The target is a ribosome recycling factor family protein from Gammaproteobacteria; the stretch shown may be a single domain.

Target sequence: MNKQRAIAAENGITVRLPSLIHRIGRDGVNQARVLATQYRCQLQRVRRSRHWQLMGEACEVQSLCLYLKLQPESWGYLIAKLDAELALHGDKLVSIEQRLNQLVLANPSITLAELMLQTDCTLAQARMARMNTEI

Starting binder, 69 residues: QQQKKKKKKKKKKKKMYKKMAKKSKKAVKALEKAIKASKDDPDLPVKLVKMLAAAINMIKMYDKAIKSQ

In silico complex, binder last:
């Protein structure tokens, strides 16, 4: 495995889901696994236990949680567990785009070179941030 | 006098962040409405939800910036 996979895992979070089948049923777990995949998350059973875990990047877990909140059916157990863990990882929810946009807003005279130096972003990303804040 | 200039600059920055937070809150409301209207397309809700998450995170960033002024 190369360094790119290890870097992606560093932004990942793990949400523990004790006795998930008992809480939401087998059909609920199957639906949740499909939904998790749509958000690049993995819902899997912890080996030799009744416990499950959901793993994914914090921003993807946040998106999944928001989707569940907007559904007419109740996902209360899963939502509560996702929200509790997301609250511990607020700093992992800041994307490079959001960080760049904040830097431009804080210093409207900031150059593209300064944006790239401070964030290690690409030139395209720096240009996008400038364009997004000029609207 | 130096202190007054610093305070005025902080106030201008705080006003800018409040304005941007208000725009982001309007975007949240529009995105929630669009997500409700798009429930028949399985791919569109995922894209809209990701945009909603980004807007919520921007509101949090602006609120934090306002409090640090």
């Amino acid at each position: 495995m190369n360094k790119q996979r290890a870097i992606a895992a560093e932004n990942g979070i793990t949400v523990r889901l004790p006795s998930l089948i008992h809480r939401i049923g087998r059909d609920g777990v199957n639906q949740a696994r499909v939904l998790a995949t749509q958000y690049r998350c993995q819902l899997q059973r912890v080996r030799r236990s009744r416990h499950w875990q959901l793993m994914g990047e914090a921003c993807e877990v946040q998106s999944l949680c928001l989707y569940l909140k907007l559904q007419p059916e109740s996902w209360g157990y899963l939502i509560a567990k996702l929200d509790a863990e997301l609250a511990l990882h607020g700093d992992k929810l800041v994307s490079i785009e959001q960080r760049l946009n904040q830097l431009v807003l804080a210093n409207p005279s900031i150059t593209l070179a300064e944006l790239m130096l401070q964030t290690d972003c690409t030139l395209a990303q720096a240009r996008m941030a400038r364009m997004n804040t000029e609207i | 006098q130096q202190q007054k200039k610093k305070k005025k600059k902080k106030k201008k920055k705080k006003k800018m962040y409040k304005k941007m937070a208000k725009k982001s809150k309007k975007a949240v409301k529009a995105l929630e409405k669009a997500i409700k209207a798009s429930k028949d397309d399985p791919d569109l809700p995922v894209k809209l939800v990701k945009m909603l998450a980004a807007a919520i995170n921007m509101i949090k960033m602006y609120d934090k910036a306002i409090k640090s002024q």

Nothing here is measured: the structures are computed, and each effect on binding is a computational judgement, drawn from how a structure prediction model scored the interface.

## Trial 1: Lys12Ala

Each trial mutates the best design so far, which at this point is the starting binder. What happens when Lys12, in the binder's helix 1, is cut back to alanine?

Result: The mutation is predicted to be neutral, and the best design so far stays as it was. Neither Lys12 nor Ala12 makes a steady contact with the target, which fits a small effect. The modelled pose does shift, and the contacts don't explain why.

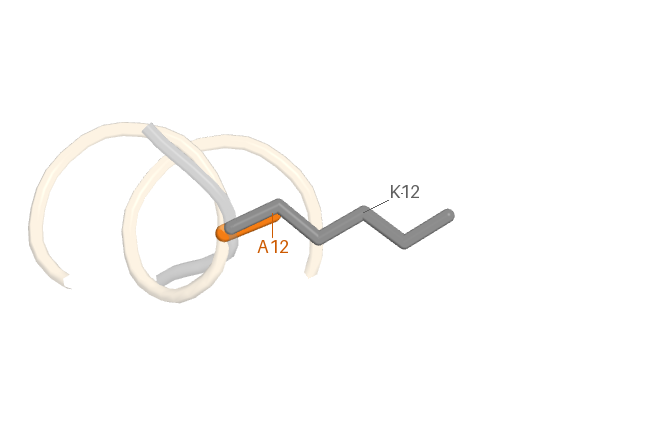
Close-up of Lys12Ala, old side chain gray and new one orange, with the old binder laid onto the new pose and no target residue (blue) close enough to be drawn. The close-ups each come from a single predicted structure, whose polar contacts are dashed; only those that persist from model to model count as bonds in the text.

## Trial 2: Tyr17Asp and Asn57Ile

Tyr17 is in helix 1 and Asn57 in helix 2. How does the binder take to an acid at the first and a greasy side chain at the second?

Result: The modelled interaction gets weaker, so neither mutation is kept. Before, the side chain of Asn57 hydrogen-bonds to target Gln62 and to the backbone of target Leu93, while Tyr17 only grazes Gln102, Leu105 and Ala106. The double mutant has no reliable pose to read. Isoleucine's side chain cannot form hydrogen bonds, which may be part of the trouble, but the two mutations are not separated.

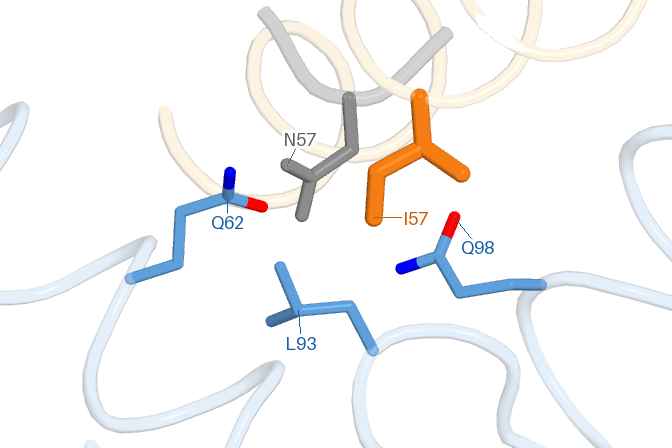
Close-up of Asn57Ile with target residues Gln62, Leu93 and Gln98.

## Trial 3: Met20His and Ala54Lys

What if helix 1 takes a histidine at position 20 and helix 2 a lysine at position 54?

Result: The pair is predicted to be beneficial, and both mutations are carried forward. Met20 has no steady contact, whereas His20 packs against target Leu105. Ala54 just brushes target Gln98, whereas Lys54 forms a salt bridge with target Glu97. Opposite charges attract, so the lysine plausibly helps, though the trial cannot divide the credit.

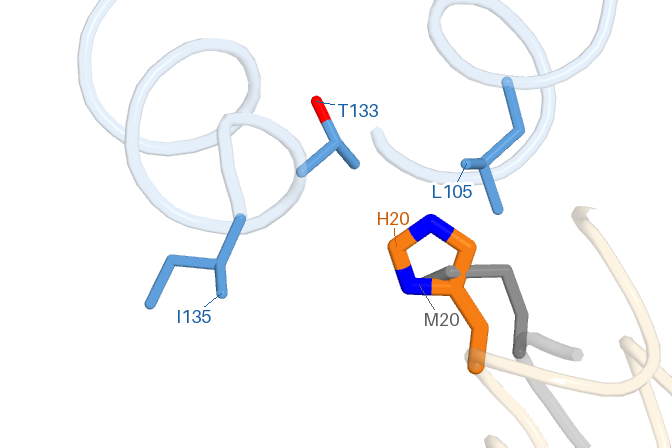
Close-up of Met20His with target residues Leu105, Thr133 and Ile135.

## Trial 4: Val46Pro

Val46 sits in helix 2. Can a proline stand in for it?

Result: No; the modelled interaction weakens, and Val46 stays. The contacts alone don't show why, since both valine and proline pack on target Tyr39. A likely reason lies in the binder itself: proline fits poorly inside a helix.

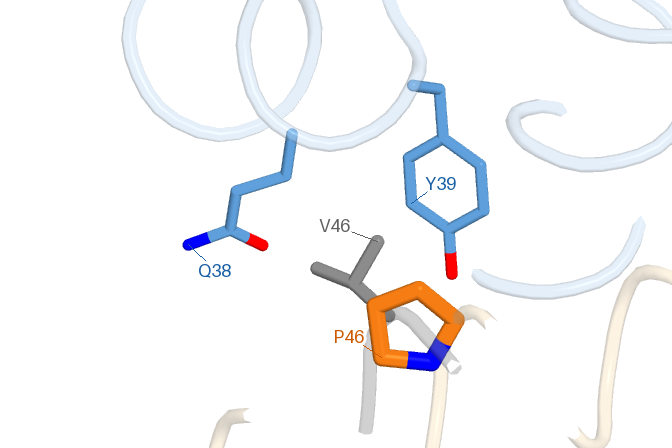
Close-up of Val46Pro with target residues Gln38 and Tyr39.

## Trial 5: Glu32Met

Would helix 1 do better with a long, greasy methionine in place of the acidic Glu32?

Result: It makes no real difference to the predicted binding, and the mutation is not carried forward. Yet the contacts look richer. Glu32 scarcely reaches target Leu70, while Met32 packs on it; elsewhere, Met16 gains packing on target Ile135 and Val49 on target Leu66. Why these additions bring no predicted gain is unclear.

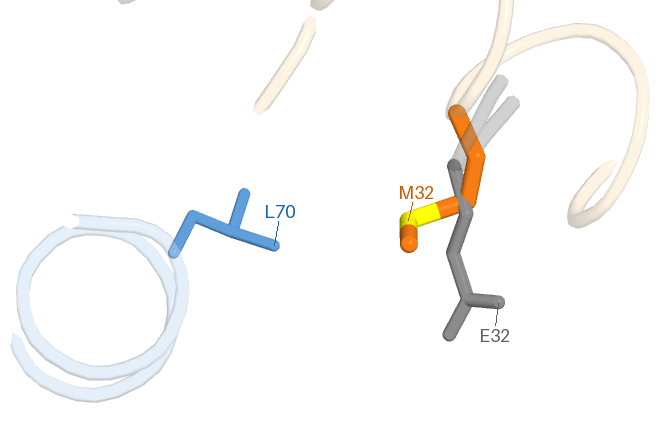
Close-up of Glu32Met with target residue Leu70.

## Trial 6: Tyr17Asn and Met61Gly

Here two side chains shrink at once, one in each helix. How much does their bulk matter?

Result: The pair is strongly deleterious in the prediction, and the best design so far is unchanged. In that design Tyr17 packs on target Leu105, and Met61 on target Gln98 and Gln102. With both mutations the model no longer settles on a trustworthy pose. Lost packing surface is a reasonable suspect, but the blame can't be assigned to either position.

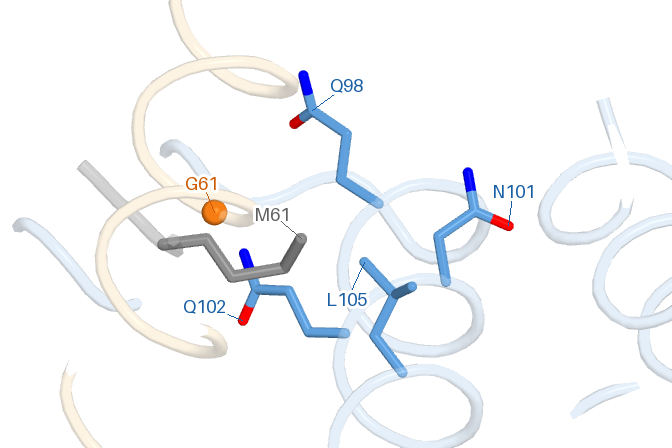
Close-up of Met61Gly with target residues Gln98, Asn101, Gln102 and Leu105.

## Trial 7: Tyr17Trp and His20Trp

If aromatic side chains sit at positions 17 and 20 of helix 1, are two larger ones better still?

Result: The modelled interaction becomes weaker, and neither tryptophan is kept. Trp17 still packs on target Leu105, as Tyr17 does. Trp20 leaves Leu105, where His20 packs, and rests on target Ile135 instead. The extra size may be hard to accommodate here, though the contacts don't prove it.

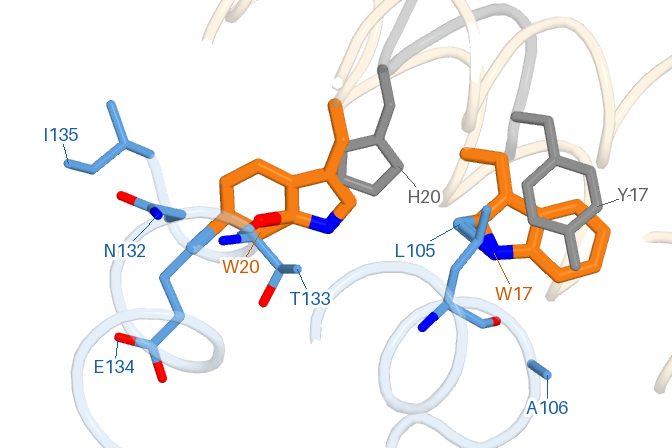
Close-up of Tyr17Trp and His20Trp with target residues Leu105, Ala106, Asn132, Thr133, Glu134 and Ile135.

## Trial 8: Lys50Arg and Met58Tyr

In helix 2, one basic residue replaces another at position 50, and a tyrosine replaces methionine at position 58. Does either swap register?

Result: Together they make the modelled interaction stronger, and both are carried forward. Arg50 keeps what Lys50 had: a salt bridge with target Glu60, and an uncomfortable closeness to the like-charged target Arg40. The visible change is at 58. Met58 packs on target Asn101; Tyr58 hydrogen-bonds to target Glu97 and Asn101 and packs on Gln98. A side chain both aromatic and polar seems to suit this polar patch, but arginine's share remains unknown.

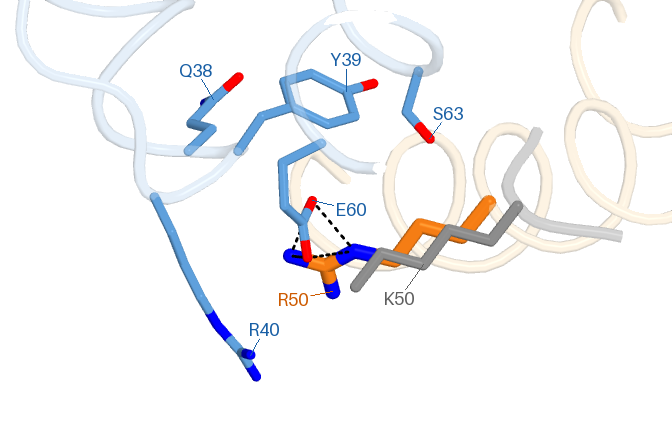
Close-up of Lys50Arg with target residues Gln38, Tyr39, Arg40, Glu60 and Ser63.

## Trial 9: Arg50Asn and Met61His

What becomes of helix 2 when Arg50 loses its charge and Met61 turns into a histidine?

Result: The predicted binding gets much weaker, and both mutations are dropped. Arg50 had its salt bridge with target Glu60, and Met61 its packing on target Gln98 and Gln102. The mutant yields no dependable pose. Asparagine is neutral and cannot replace the salt bridge, a plausible cause, though Met61His may contribute.

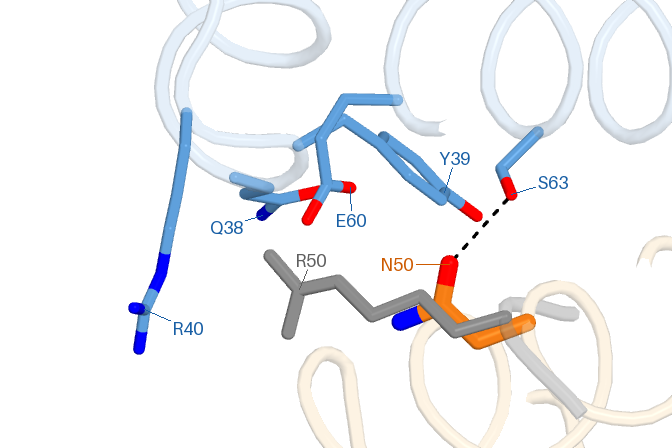
Close-up of Arg50Asn with target residues Gln38, Tyr39, Arg40, Glu60 and Ser63.

## Trial 10: His20Met, Ile35Phe, Tyr58Gln and Tyr62Ile

Four mutations arrive together, two in each helix. Can the interface absorb them?

Result: They are predicted to be highly deleterious as a set, and none is kept. Beforehand, His20 packs on target Thr133, Ile35 on Leu70 and Tyr62 on Leu105, while Tyr58 hydrogen-bonds to Glu97 and Asn101 and packs on Gln98. Afterwards the pose can't be trusted. Two aromatic rings are lost at 58 and 62, which may matter, but nothing here isolates a culprit.

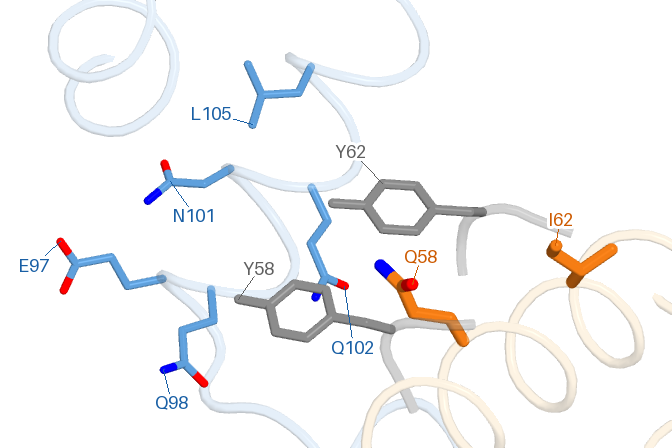
Close-up of Tyr58Gln and Tyr62Ile with target residues Glu97, Gln98, Asn101, Gln102 and Leu105.

## Trial 11: Tyr17Trp and Arg50Leu

Tryptophan returns to position 17, now with a leucine at position 50. How does this pairing fare?

Result: Badly: the modelled interaction is far weaker, and the best design so far stands. Tyr17 was packing on target Leu105, and Arg50 was in its salt bridge with target Glu60. No firm pose emerges for the mutant. Leucine carries no charge to pair with Glu60, a likely part of the loss, though Trp17 is present too.

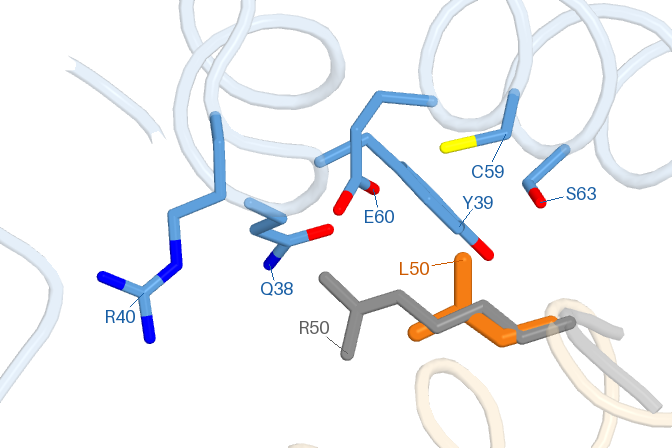
Close-up of Arg50Leu with target residues Gln38, Tyr39, Arg40, Cys59, Glu60 and Ser63.

## Trial 12: Gln2His, Lys8Glu, Pro42Asn and Ala65Met

Two mutations fall in helix 1 and two in helix 2. What do they add up to?

Result: The set is predicted to be beneficial, and all four mutations are carried forward. Positions 2, 8 and 42 have no steady target contact before or after. Ala65 has none either, but Met65 packs on target Gln102 and Ala106, and His20 now packs on Leu105. Methionine's longer, greasy side chain offers a plausible reason, without ruling out help from the other three.

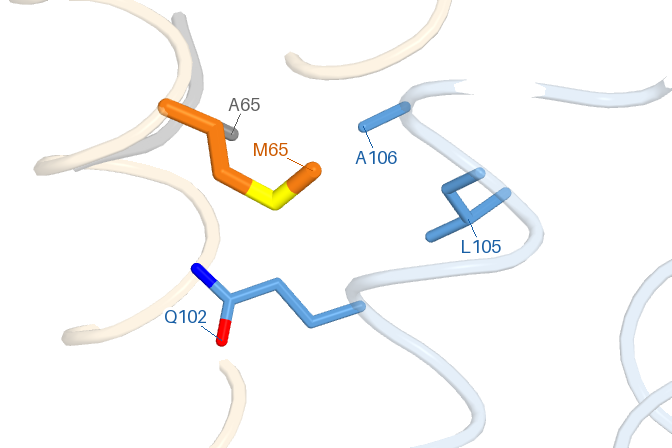
Close-up of Ala65Met with target residues Gln102, Leu105 and Ala106.

## Trial 13: Tyr17Lys

This time position 17 is mutated alone. Can a long, charged lysine do the work of the tyrosine?

Result: The prediction says no, by a wide margin, and Tyr17 stays. It packs on target Leu105; with Lys17 the model finds no pose worth reading. Lysine has reach but no aromatic ring, and its charge is a poor match for a greasy leucine. With no other mutation present, the loss belongs to this one.

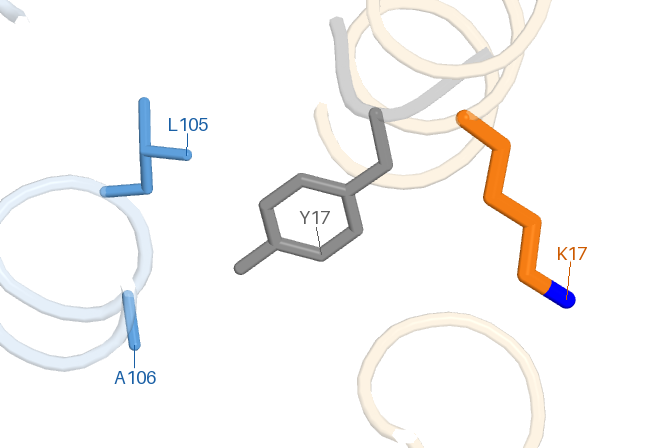
Close-up of Tyr17Lys, the variant laid onto the earlier design's pose, with target residues Leu105 and Ala106.

## Trial 14: Val46Trp and Tyr58His

What if Val46 grows into a tryptophan while Tyr58 becomes a histidine?

Result: The modelled interaction is much weaker, and neither mutation is kept. Val46 packs on target Tyr39 only; Trp46 packs on target Leu35, Gln38, Tyr39 and Tyr67 and hydrogen-bonds to Gln38. The costs appear elsewhere. His58 bonds to target Gln98 but loses Asn101, Lys54 loses its salt bridge with Glu97, and the backbone of Asn57 loses its hydrogen bond to Gln98. Perhaps the bulky tryptophan disturbs its surroundings, but Tyr58His could also be responsible.

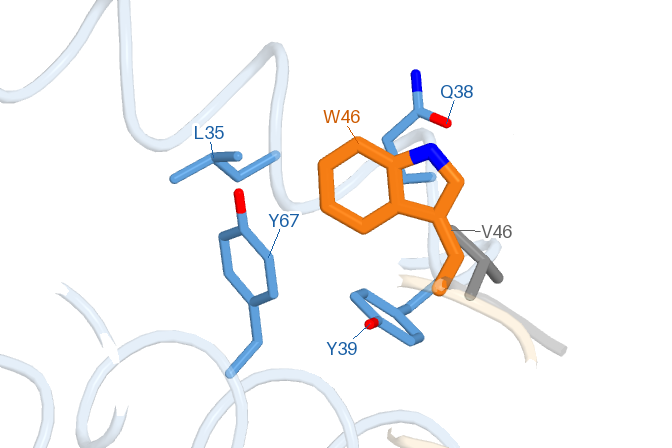
Close-up of Val46Trp with target residues Leu35, Gln38, Tyr39 and Tyr67.

## Trial 15: His20Val, Leu52Trp, Ile56Phe and Lys60Asn

One mutation in helix 1 joins three in helix 2, two of them to larger aromatics. Is there room?

Result: The set is predicted to be severely deleterious, and the best design so far remains. There, His20 packs on target Leu105, Leu52 and Ile56 both pack on target Leu66, and Lys60 hardly meets Gln62. The mutant gives no convincing pose. Crowding around Leu66 is one possible reason, but four changes at once leave it untested.

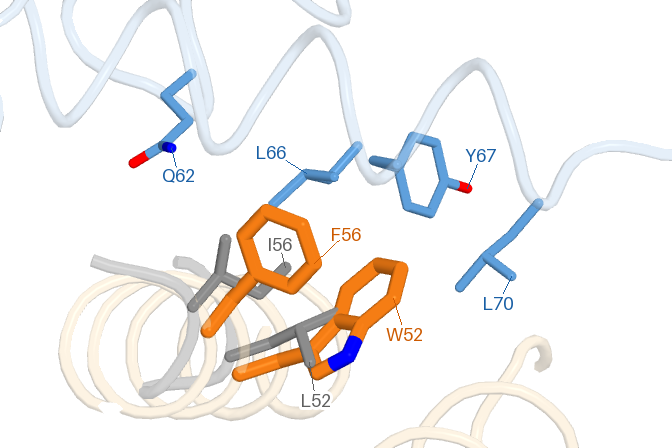
Close-up of Leu52Trp and Ile56Phe with target residues Gln62, Leu66, Tyr67 and Leu70.

## Trial 16: Pro45Val

Pro45 lies in helix 2. What does a valine do in its place?

Result: The modelled interaction gets stronger, and the mutation, tested alone, is carried forward. Pro45 makes only slight contact with target Tyr39, while Val45 packs on target Tyr67. Nearby, Asn42 gains hydrogen bonds to target Gln38 and Tyr67, and Val46 gains packing on Gln38; Leu52 gives up its packing on Leu66. Valine's greasy side chain probably suits the tyrosine ring.

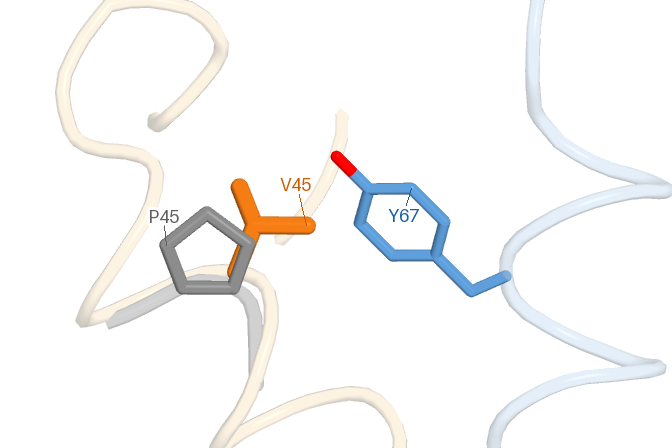
Close-up of Pro45Val with target residue Tyr67.

## Trial 17: Lys13His and Asn57Ala

Lys13 in helix 1 becomes histidine, and Asn57 in helix 2 becomes alanine. Are their side chains needed?

Result: The pair is predicted to be deleterious and is not kept. Lys13 hydrogen-bonds through its side chain to the backbone of target Ala106 and packs there; His13 has only a glancing touch. Ala57 keeps its backbone hydrogen bond to target Gln98 but loses the side-chain bonds to Gln62 and the backbone of Leu93, as alanine has no polar group to make them. Both losses fit the result, and their shares are unknown.

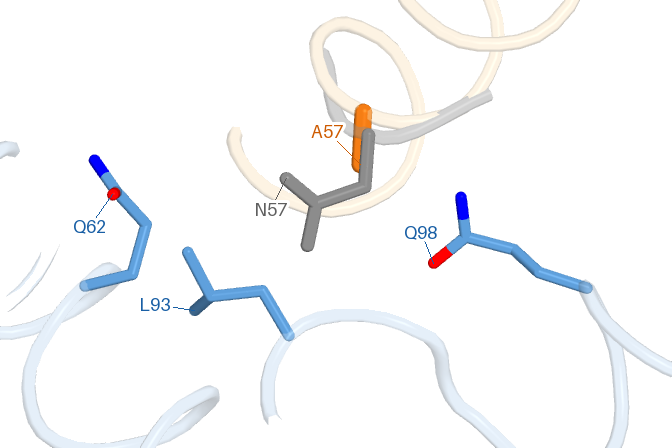
Close-up of Asn57Ala with target residues Gln62, Leu93 and Gln98.

## Trial 18: Tyr58Ser and Met65Thr

Two helix 2 side chains become small and polar. Is hydrogen bonding enough by itself?

Result: The modelled interaction weakens, and both mutations are left out. Tyr58 packs on target Gln98 and Asn101 and hydrogen-bonds to Asn101; Ser58 keeps only a hydrogen bond, to Gln98. Met65 packs on target Gln102, and Thr65 hydrogen-bonds to it instead. The backbone of Asn57 also loses its bond to Gln98. Smaller side chains offer less packing surface, a likely factor at either position.

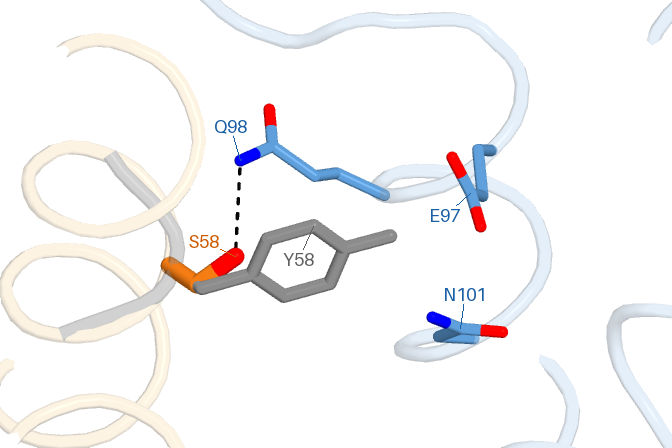
Close-up of Tyr58Ser with target residues Glu97, Gln98 and Asn101.

## The final design

The best design overall is the one from trial 16. It carries Gln2His, Lys8Glu, Met20His, Pro42Asn, Pro45Val, Lys50Arg, Ala54Lys, Met58Tyr and Ala65Met, and its predicted binding is far stronger than the starting binder's.

Final binder: QHQKKKKEKKKKKKKMYKKHAKKSKKAVKALEKAIKASKDDNDLVVKLVRMLAKAINYIKMYDKMIKSQ

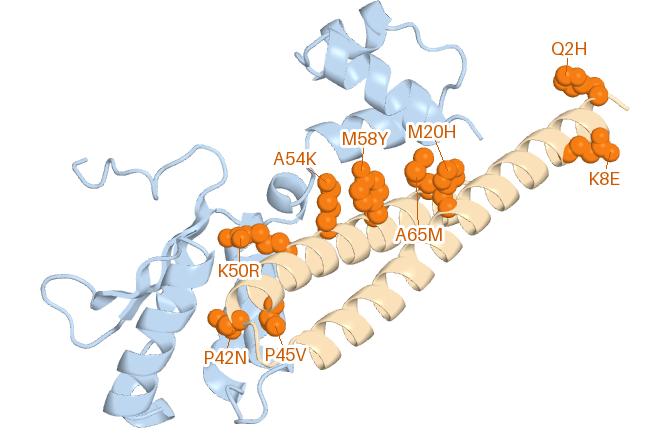
The whole final complex, target pale blue and binder pale orange, with the side chains that differ from the start shown as orange spheres.

## What this target wants from a binder

The predictions favor two binder helices that mix greasy packing with a few well-placed polar contacts. In helix 1, Tyr17 is the clearest requirement: it packs on target Leu105, and lysine alone ruins the prediction. Asparagine, aspartate and tryptophan also fared poorly there, though always in company. Lys13 and His20 appear useful beside it, on less certain evidence.

In helix 2, valines at 45 and 46 suit target Tyr67 and Tyr39. Proline is best avoided at both positions, and tryptophan at 46 is doubtful. Position 50 seems to need a basic side chain facing target Glu60; neutral replacements did badly, each alongside another mutation. Asn57 appears valuable for its side-chain hydrogen bonds, and Tyr58 for joining packing with polarity near Asn101. Methionines at 61 and 65 offer packing along Gln98 and Gln102, and smaller or more polar substitutes came with weaker predictions.

Some positions look forgiving: Lys12Ala and Glu32Met were both neutral. The latter is a caution too, as is Val46Trp: added contacts do not guarantee a better prediction.